# Substitutions at a nanobody interface with a bacterial PTS EIIB protein

The target is a bacterial PTS EIIB type-2 domain-containing protein, and the sequence used here may represent a single domain of it. The binding site is mostly helical, includes an adjoining loop, and is rich in acidic residues. The binder is a nanobody (VHH) of 125 residues.

Target sequence: MKNILLACGSGIATSTAVNGKISKVLDDNGYKGKYKITQCKISETPNKASNYDFLISTTVIPKDLDCESVSGVCFLTGVNTKPTIDRILELMEK

Starting nanobody sequence: EVQLVESGGGLVQPGGSLRLSCAASGFDFDLIWMSWVRQAPGKGLEWVATINTTGESTYYVDSVKGRFTISRDNAKKSLYLQMNSLRAEDTAVYYCARRGYGSLSTGKVPEDIHRGQGTLVTVSS

Modelled complex:
Amino acid sequence: MKNILLACGSGIATSTAVNGKISKVLDDNGYKGKYKITQCKISETPNKASNYDFLISTTVIPKDLDCESVSGVCFLTGVNTKPTIDRILELMEK
Amino acid sequence: EVQLVESGGGLVQPGGSLRLSCAASGFDFDLIWMSWVRQAPGKGLEWVATINTTGESTYYVDSVKGRFTISRDNAKKSLYLQMNSLRAEDTAVYYCARRGYGSLSTGKVPEDIHRGQGTLVTVSS
Repeated sequence: MKNILLACGSGIATSTAVNGKISKVLDDNGYKGKYKITQCKISETPNKASNYDFLISTTVIPKDLDCESVSGVCFLTGVNTKPTIDRILELMEK
Repeated sequence: EVQLVESGGGLVQPGGSLRLSCAASGFDFDLIWMSWVRQAPGKGLEWVATINTTGESTYYVDSVKGRFTISRDNAKKSLYLQMNSLRAEDTAVYYCARRGYGSLSTGKVPEDIHRGQGTLVTVSS
């Protein structure tokens, strides 16, 4: 079970859409039922990061967080998603 | 509907080579890590190799490193396994699977992993 923190700087609809895209990637790659995504504001990440396996953020990531971090901006734009998908799947295997 | 069709298996002598192919359809092949798994007679499923979305990263079980090469062609929605220096212990039904690989430390593959019909590779003198 992997616990993923998703931080967005935008409204709830954007966060839900990004969560859905990440969930589809993970499910399609055989991780259905093997992860949990929790959404938060980026300002909450310094307090929450140590409780999660990694962070995906659609905005500026605070420095010195106590977890691995990945930019999820590509899920907002829909462009050049493969490198980010590969990084996420690598983190799922750690 | 997700479909995976393996081909290219056959009977080959030890030290020989075979190239397996997998035709994929019904899913976003370009966005999925793909794997080869195999099942020797009377044995469970064994993970063989995995390739990331671009083909830039590849992963192999220790027993095939240096002999097998996984590759993909995203334009053709196809996955390949080049098998060289084949040994009797490589005899198995080989399956294409879209599920990402498990932990390298375990090498375990779920028995219910979605896979094609398989292609038989027999290595025998």

All structures and outcomes described here are computed, and none is measured. Numbering runs sequentially along each chain and follows no antibody scheme. Each mutant is made from, and compared with, the template, meaning the best design up to that point.

In the starting model, CDR1 spans the site, with L31 against target K82 and I85, I32 against target D28 and N29, and W33 across target D86, L89 and E90. CDR2 residues N52 and T53 hydrogen-bond to target D86. CDR3 residue R99 bonds to the backbone of target G30, close to the like charge of target K34.

## CDR1 and the target helices

The substitution I32→H counts as a predicted loss for binding. Isoleucine rests against target D28 and N29, whereas histidine keeps only the D28 contact. A flat, polar ring probably fits this space less well than a branched aliphatic group. The starting design remains the template.

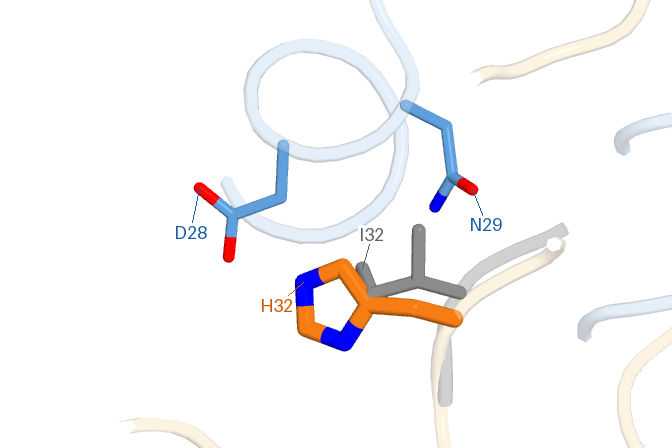
I32→H beside target D28 and N29, with the old side chain in gray, the new one in orange and target residues in blue. In every panel, a dashed line is a polar contact in that particular model; the text counts only contacts that most of the models share.

Swapping in I32→K is expected to leave the nanobody a far weaker binder. The mutant cannot be placed reliably on the target, so its contacts are unknown. Although lysine could in principle pair with target D28, its long, charged side chain appears to be a poor replacement for the compact packing of isoleucine.

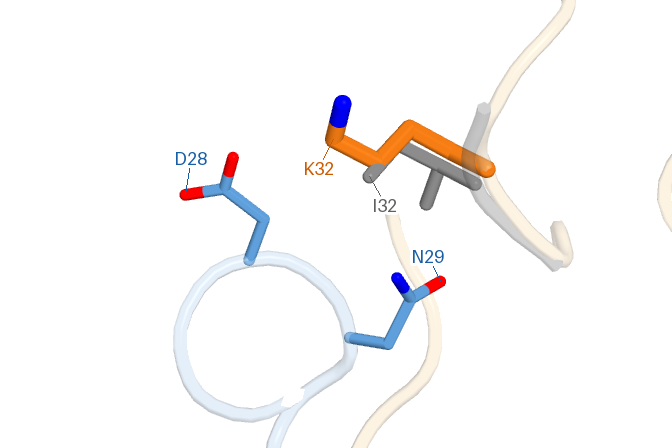
I32→K with target D28 and N29.

According to the prediction, L31→I and G102→A together make the binder no better or worse at holding the target. Isoleucine keeps the backbone hydrogen bond to target N29 and the packing against I85, but loses contact with K82. In CDR3, residue 102 only grazes target E93 as either glycine or alanine. Neither substitution is carried forward.

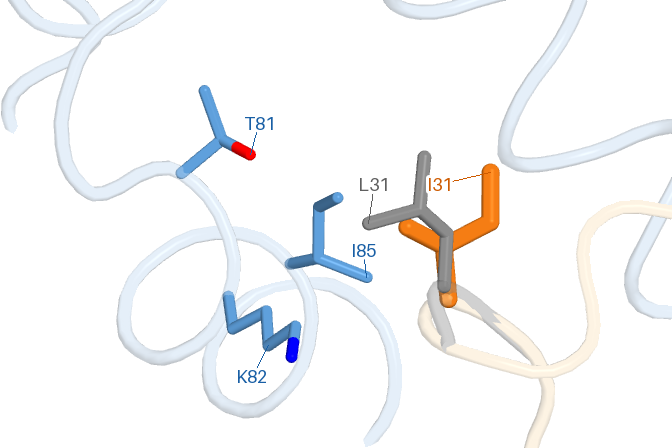
L31→I with target T81, K82 and I85.

In the W33→K mutant, the modelled interaction is greatly weakened. Tryptophan bonds to target N29 through its backbone, hydrogen-bonds to D86, and lies across D86, L89 and E90, while the lysine mutant yields no dependable bound structure. A positive charge apparently cannot replace the broad indole surface, even among acidic neighbours, and W33 stays.

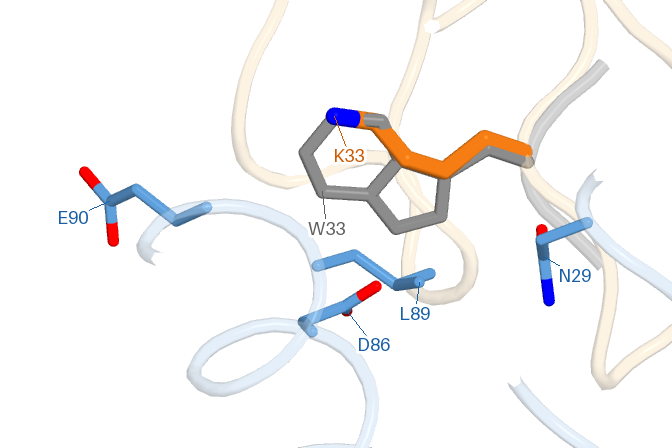
W33→K with target N29, D86, L89 and E90.

## CDR3 and the edges of the site

The Y101→H mutant is predicted to keep roughly the affinity of the template. Tyrosine makes only marginal contact with target Y31 and E93, whereas histidine bonds to the backbone of target G30 and rests against K34. These new contacts bring no evident net benefit, and the template is unchanged.

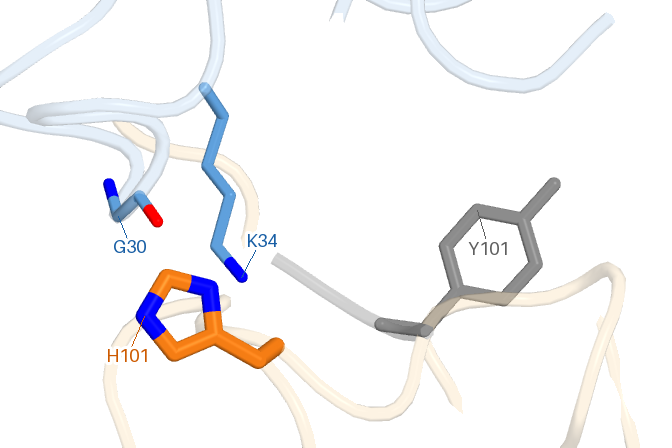
Y101→H with target G30 and K34, the old binder superimposed on the new pose.

In the Y101→I mutant, computed binding is about as strong as in the template. The glancing tyrosine contacts give way to a hydrogen bond from the binder backbone to target E93. The aromatic ring thus seems dispensable, but isoleucine offers no advantage and is not adopted.

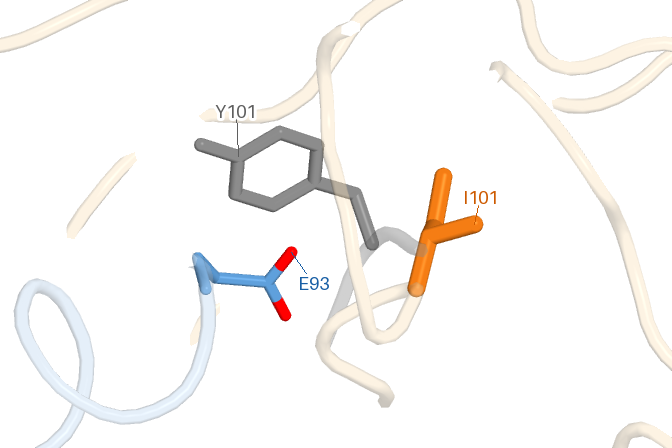
Y101→I with target E93.

The combination of E56→Y and Y101→P counts as a predicted gain for binding. Residue 56, in CDR2, has no persistent target contact before or after, while P101 settles against target Y31. Elsewhere, binder T53 gains a hydrogen bond to the backbone of target K82, and binder T54 gains one to target D86. Proline may stiffen CDR3, and removing a glutamate may ease repulsion from the acidic site, but the effects cannot be separated. The double mutant becomes the template.

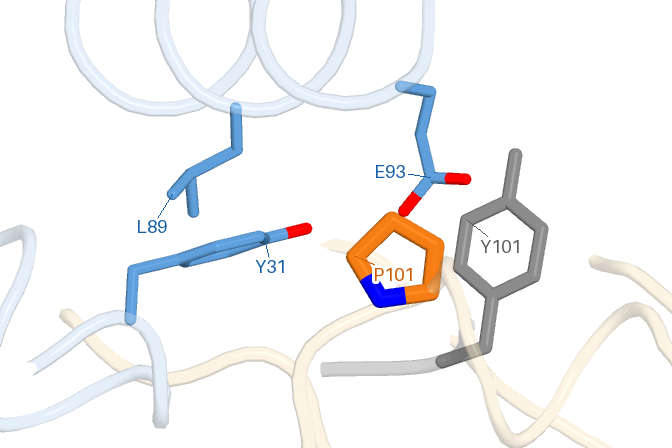
Y101→P with target Y31, L89 and E93.

Introducing S105→R is expected to leave the nanobody an equally good binder. Serine and arginine alike only brush target E93 from this CDR3 position, so the added charge finds no salt bridge. The template keeps S105.

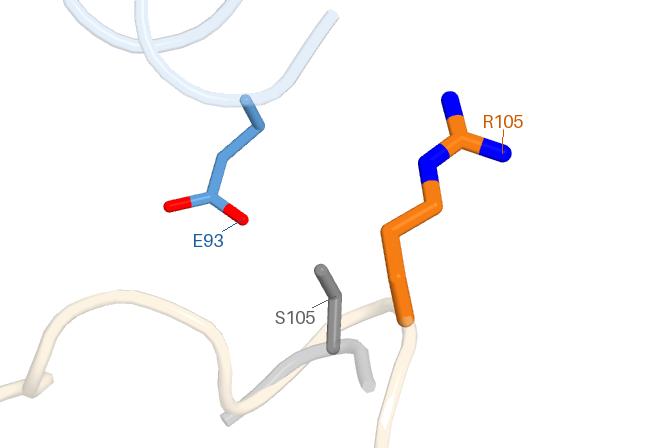
S105→R with target E93, the old binder superimposed on the new pose.

## CDR1 and CDR3 around target N29

According to the prediction, I32→F makes the binder much worse at holding the target. Isoleucine lies against target D28 and N29, but no reliable pose emerges with phenylalanine. Hydrophobicity alone is evidently insufficient, and the ring may simply be too bulky. The substitution is discarded.

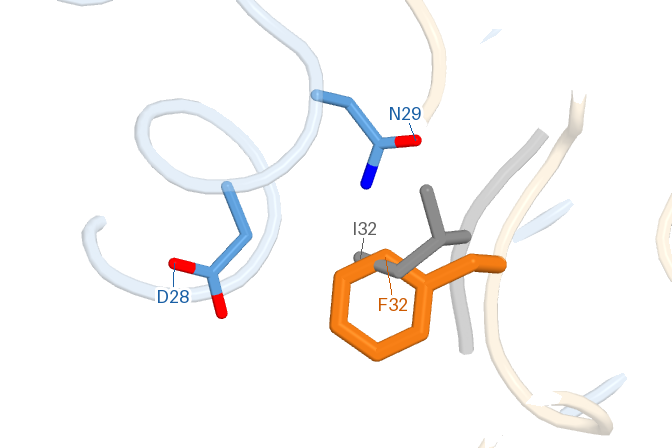
I32→F with target D28 and N29.

In the L31→P mutant, the modelled interaction is preserved. The backbone hydrogen bond to target N29 survives, while packing against target I85 disappears at no apparent cost. This suggests that the exact shape of leucine matters little, although it remains in the template.

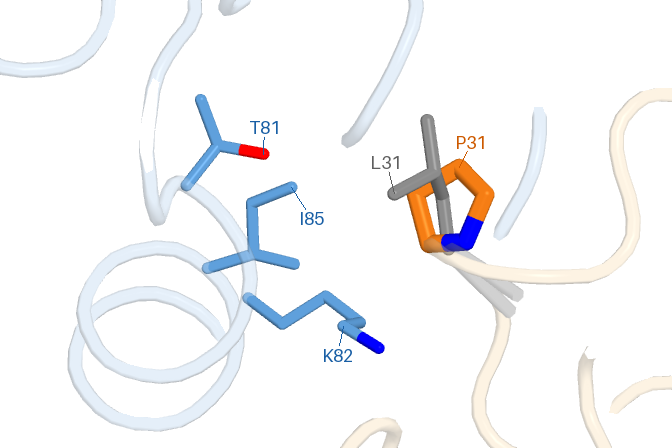
L31→P with target T81, K82 and I85.

The R99→N mutant is predicted to gain substantial affinity. In the template, this CDR3 arginine only skims target N29 and G30. Asparagine packs against N29 and hydrogen-bonds to its backbone and to target Y31. A short, neutral amide, able to donate and accept hydrogen bonds, seems to suit this polar stretch better than a long cation. This mutant becomes the template.

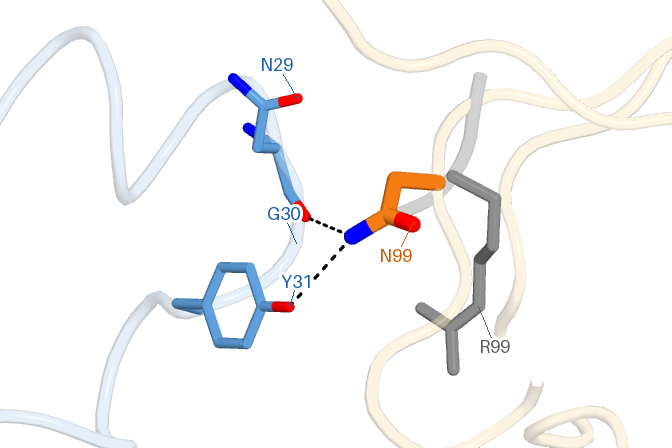
R99→N with target N29, G30 and Y31.

In the L31→N mutant, computed binding is weaker than in the template. Residue 31 retains its backbone bond to target N29 and its contact with I85. However, binder T53 loses its bond to the target K82 backbone, and binder N99 loses its bonding and packing with target N29. Given that isoleucine and proline are tolerated, a polar side chain here may disturb how the neighbouring loops sit. L31 is retained.

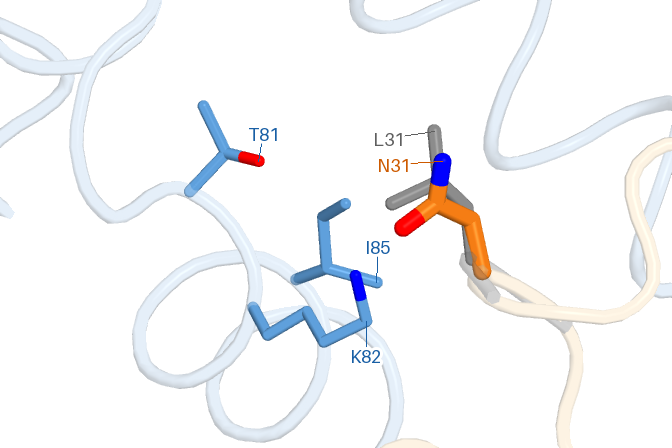
L31→N with target T81, K82 and I85.

## CDR3 between target E93 and D28

The substitution L104→N counts as a large predicted loss for binding. Leucine scarcely reaches target E93, whereas asparagine packs against it and hydrogen-bonds to its side chain and backbone. Meanwhile, hydrogen bonds from binder T53, the T54 backbone and N99 to target K82, D86 and Y31, respectively, are lost. The new peripheral contacts may come at the expense of more useful central ones, and L104 stays.

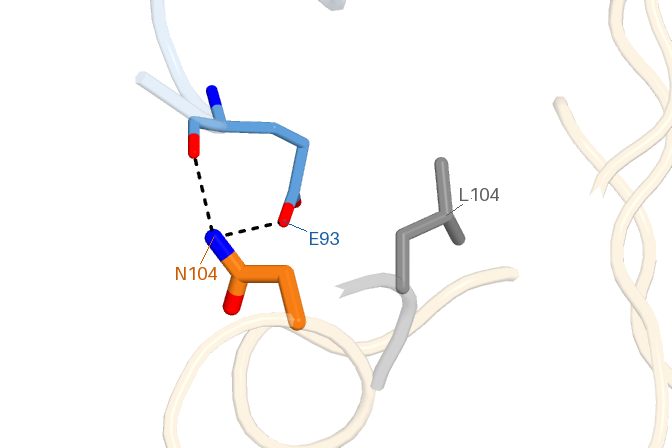
L104→N with target E93.

Swapping in N99→D is expected to leave the nanobody a far weaker binder. Aspartate gives up the hydrogen bonds to target N29 and Y31 and barely meets N29. Binder P101 leaves target G30 for L89 and E93, and binder S105 bonds to E93 in place of the G102 backbone. Aspartate resembles asparagine in size, so the likely causes are its lack of a side-chain donor and its negative charge near an acidic surface. N99 is retained.

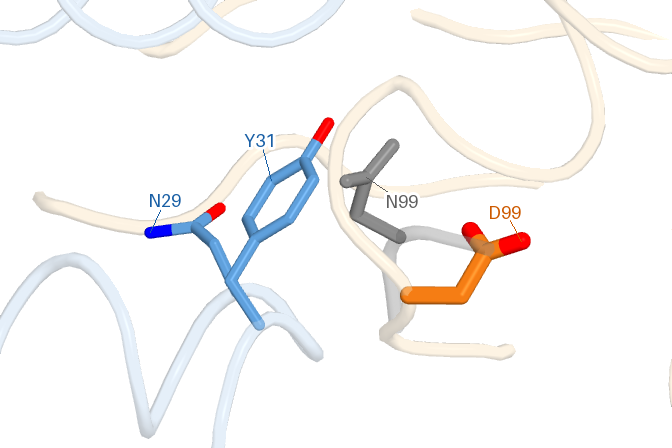
N99→D with target N29 and Y31.

According to the prediction, R98→I makes the binder worse at holding the target. Arginine lies at the limit of contact with target D28, while isoleucine packs against target N29 and binder L31 picks up target K82. In CDR2, however, T53 loses its bond to the target K82 backbone and T54 loses its bonds to target D86. These losses, perhaps with the removal of a favorable charge, seem to outweigh the added packing. R98 stays.

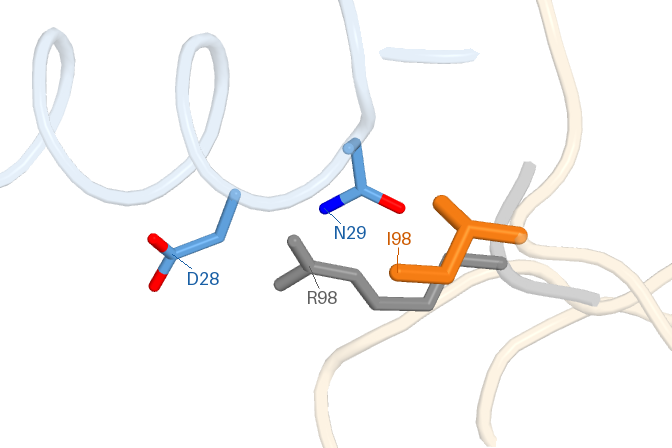
R98→I with target D28 and N29.

## The acidic flanks of the site

In the I32→V mutant, the modelled interaction is strengthened. Valine keeps the CDR1 packing against target D28 and N29. Binder R98 now forms a salt bridge with D28, although binder N99 loses its bond to target Y31. Trimming a methylene while keeping the β-branch may let the charged pair approach more closely. V32 is carried into the template.

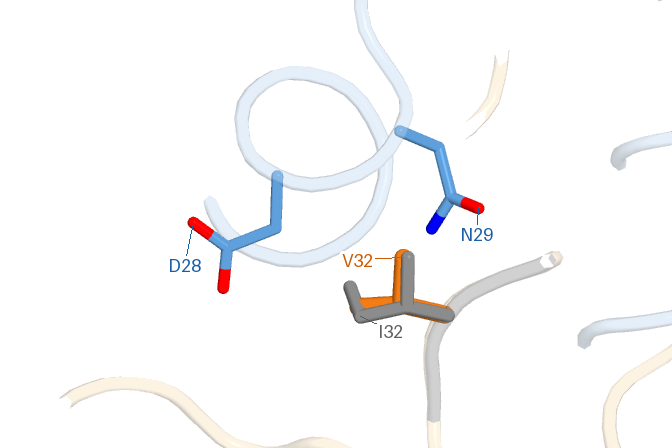
I32→V with target D28 and N29.

The S103→R mutant is predicted to lose much of the template's affinity. Either CDR3 side chain makes only slight contact with target E93, and binder W33 ceases to pack against target D86. These modest changes do not fully explain so large a loss. S103 is retained.

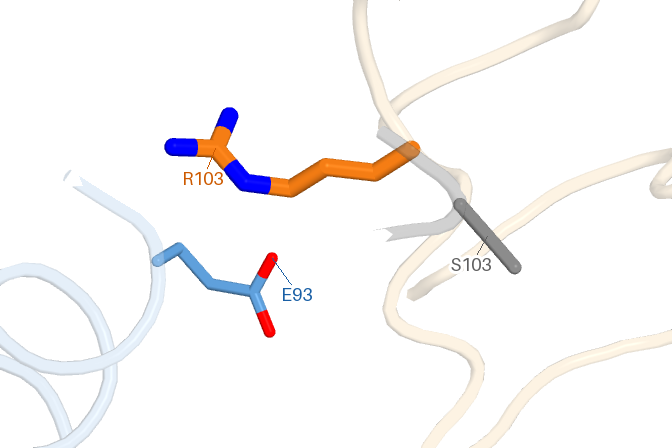
S103→R with target E93, the old binder superimposed on the new pose.

In the V32→G mutant, computed binding is far weaker than in the template. Packing against target D28 and N29 shrinks to a faint contact with N29. Binder L31 loses its backbone bond to N29, and binder T53 its bond to target K82. New contacts from binder L31 to K82 and from binder R98 to the D28 backbone do not compensate. Glycine probably leaves a gap and loosens CDR1, and V32 stays.

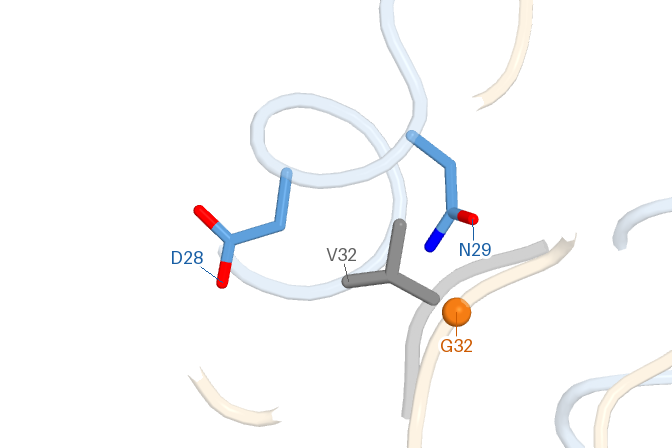
V32→G with target D28 and N29.

## CDR2 at target D86

The substitution T54→Q counts as neutral for predicted binding. Glutamine keeps the contact with target K82 and a side-chain hydrogen bond to D86, and also reaches P83. The bond from its own backbone to D86 is lost, as is that from binder T53 to the K82 backbone. Gains and losses appear to balance, and the template keeps T54.

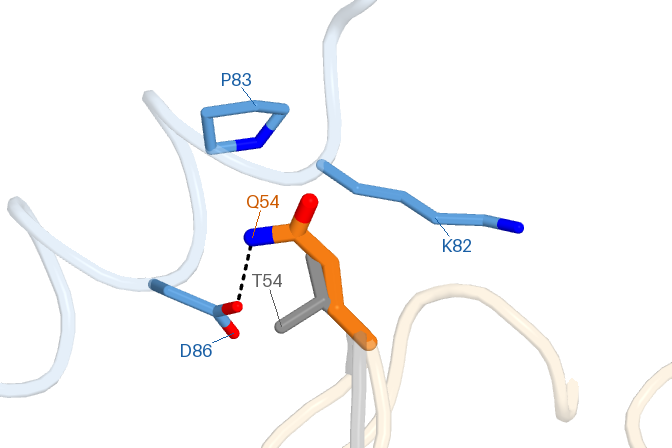
T54→Q with target K82, P83 and D86.

## The interface as a whole

The best design in the series carries I32→V, E56→Y, R99→N and Y101→P. Its interface is modelled with confidence, and its predicted binding is far better than that of the starting nanobody.

Final nanobody sequence: EVQLVESGGGLVQPGGSLRLSCAASGFDFDLVWMSWVRQAPGKGLEWVATINTTGYSTYYVDSVKGRFTISRDNAKKSLYLQMNSLRAEDTAVYYCARNGPGSLSTGKVPEDIHRGQGTLVTVSS

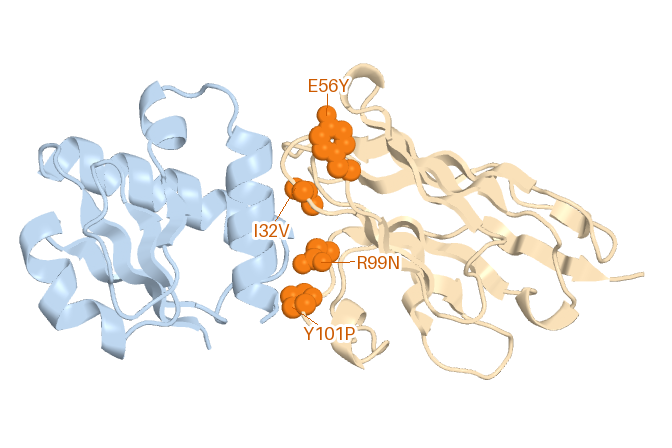
The whole final complex, with the target in pale blue, the binder in pale orange and side chains that differ from the start as orange spheres.

The predictions favor a binder anchored at target N29 and D86. In CDR1, this means tryptophan at 33 across target D86, L89 and E90, and a small, β-branched hydrophobic residue at 32, preferably valine. Binder position 31 bonds to target N29 through its backbone and accepts several nonpolar side chains. In CDR2, polar residues at 52, 53 and 54 hydrogen-bond to target D86, although only 54 is varied here.

In CDR3, the predictions favor arginine at 98 facing target D28 and a neutral amide at 99 beside target N29. Proline at 101 fits against target G30 and Y31, but its benefit is seen only jointly with tyrosine at 56.

The predictions disfavor rings, lysine or glycine at binder position 32, lysine at 33, asparagine at 31, isoleucine at 98, and arginine or aspartate at 99. Near target E93, arginine at 105 adds nothing, while arginine at 103 and asparagine at 104 are costly. Extra contacts at the periphery appear to be a poor exchange for those around target N29 and D86.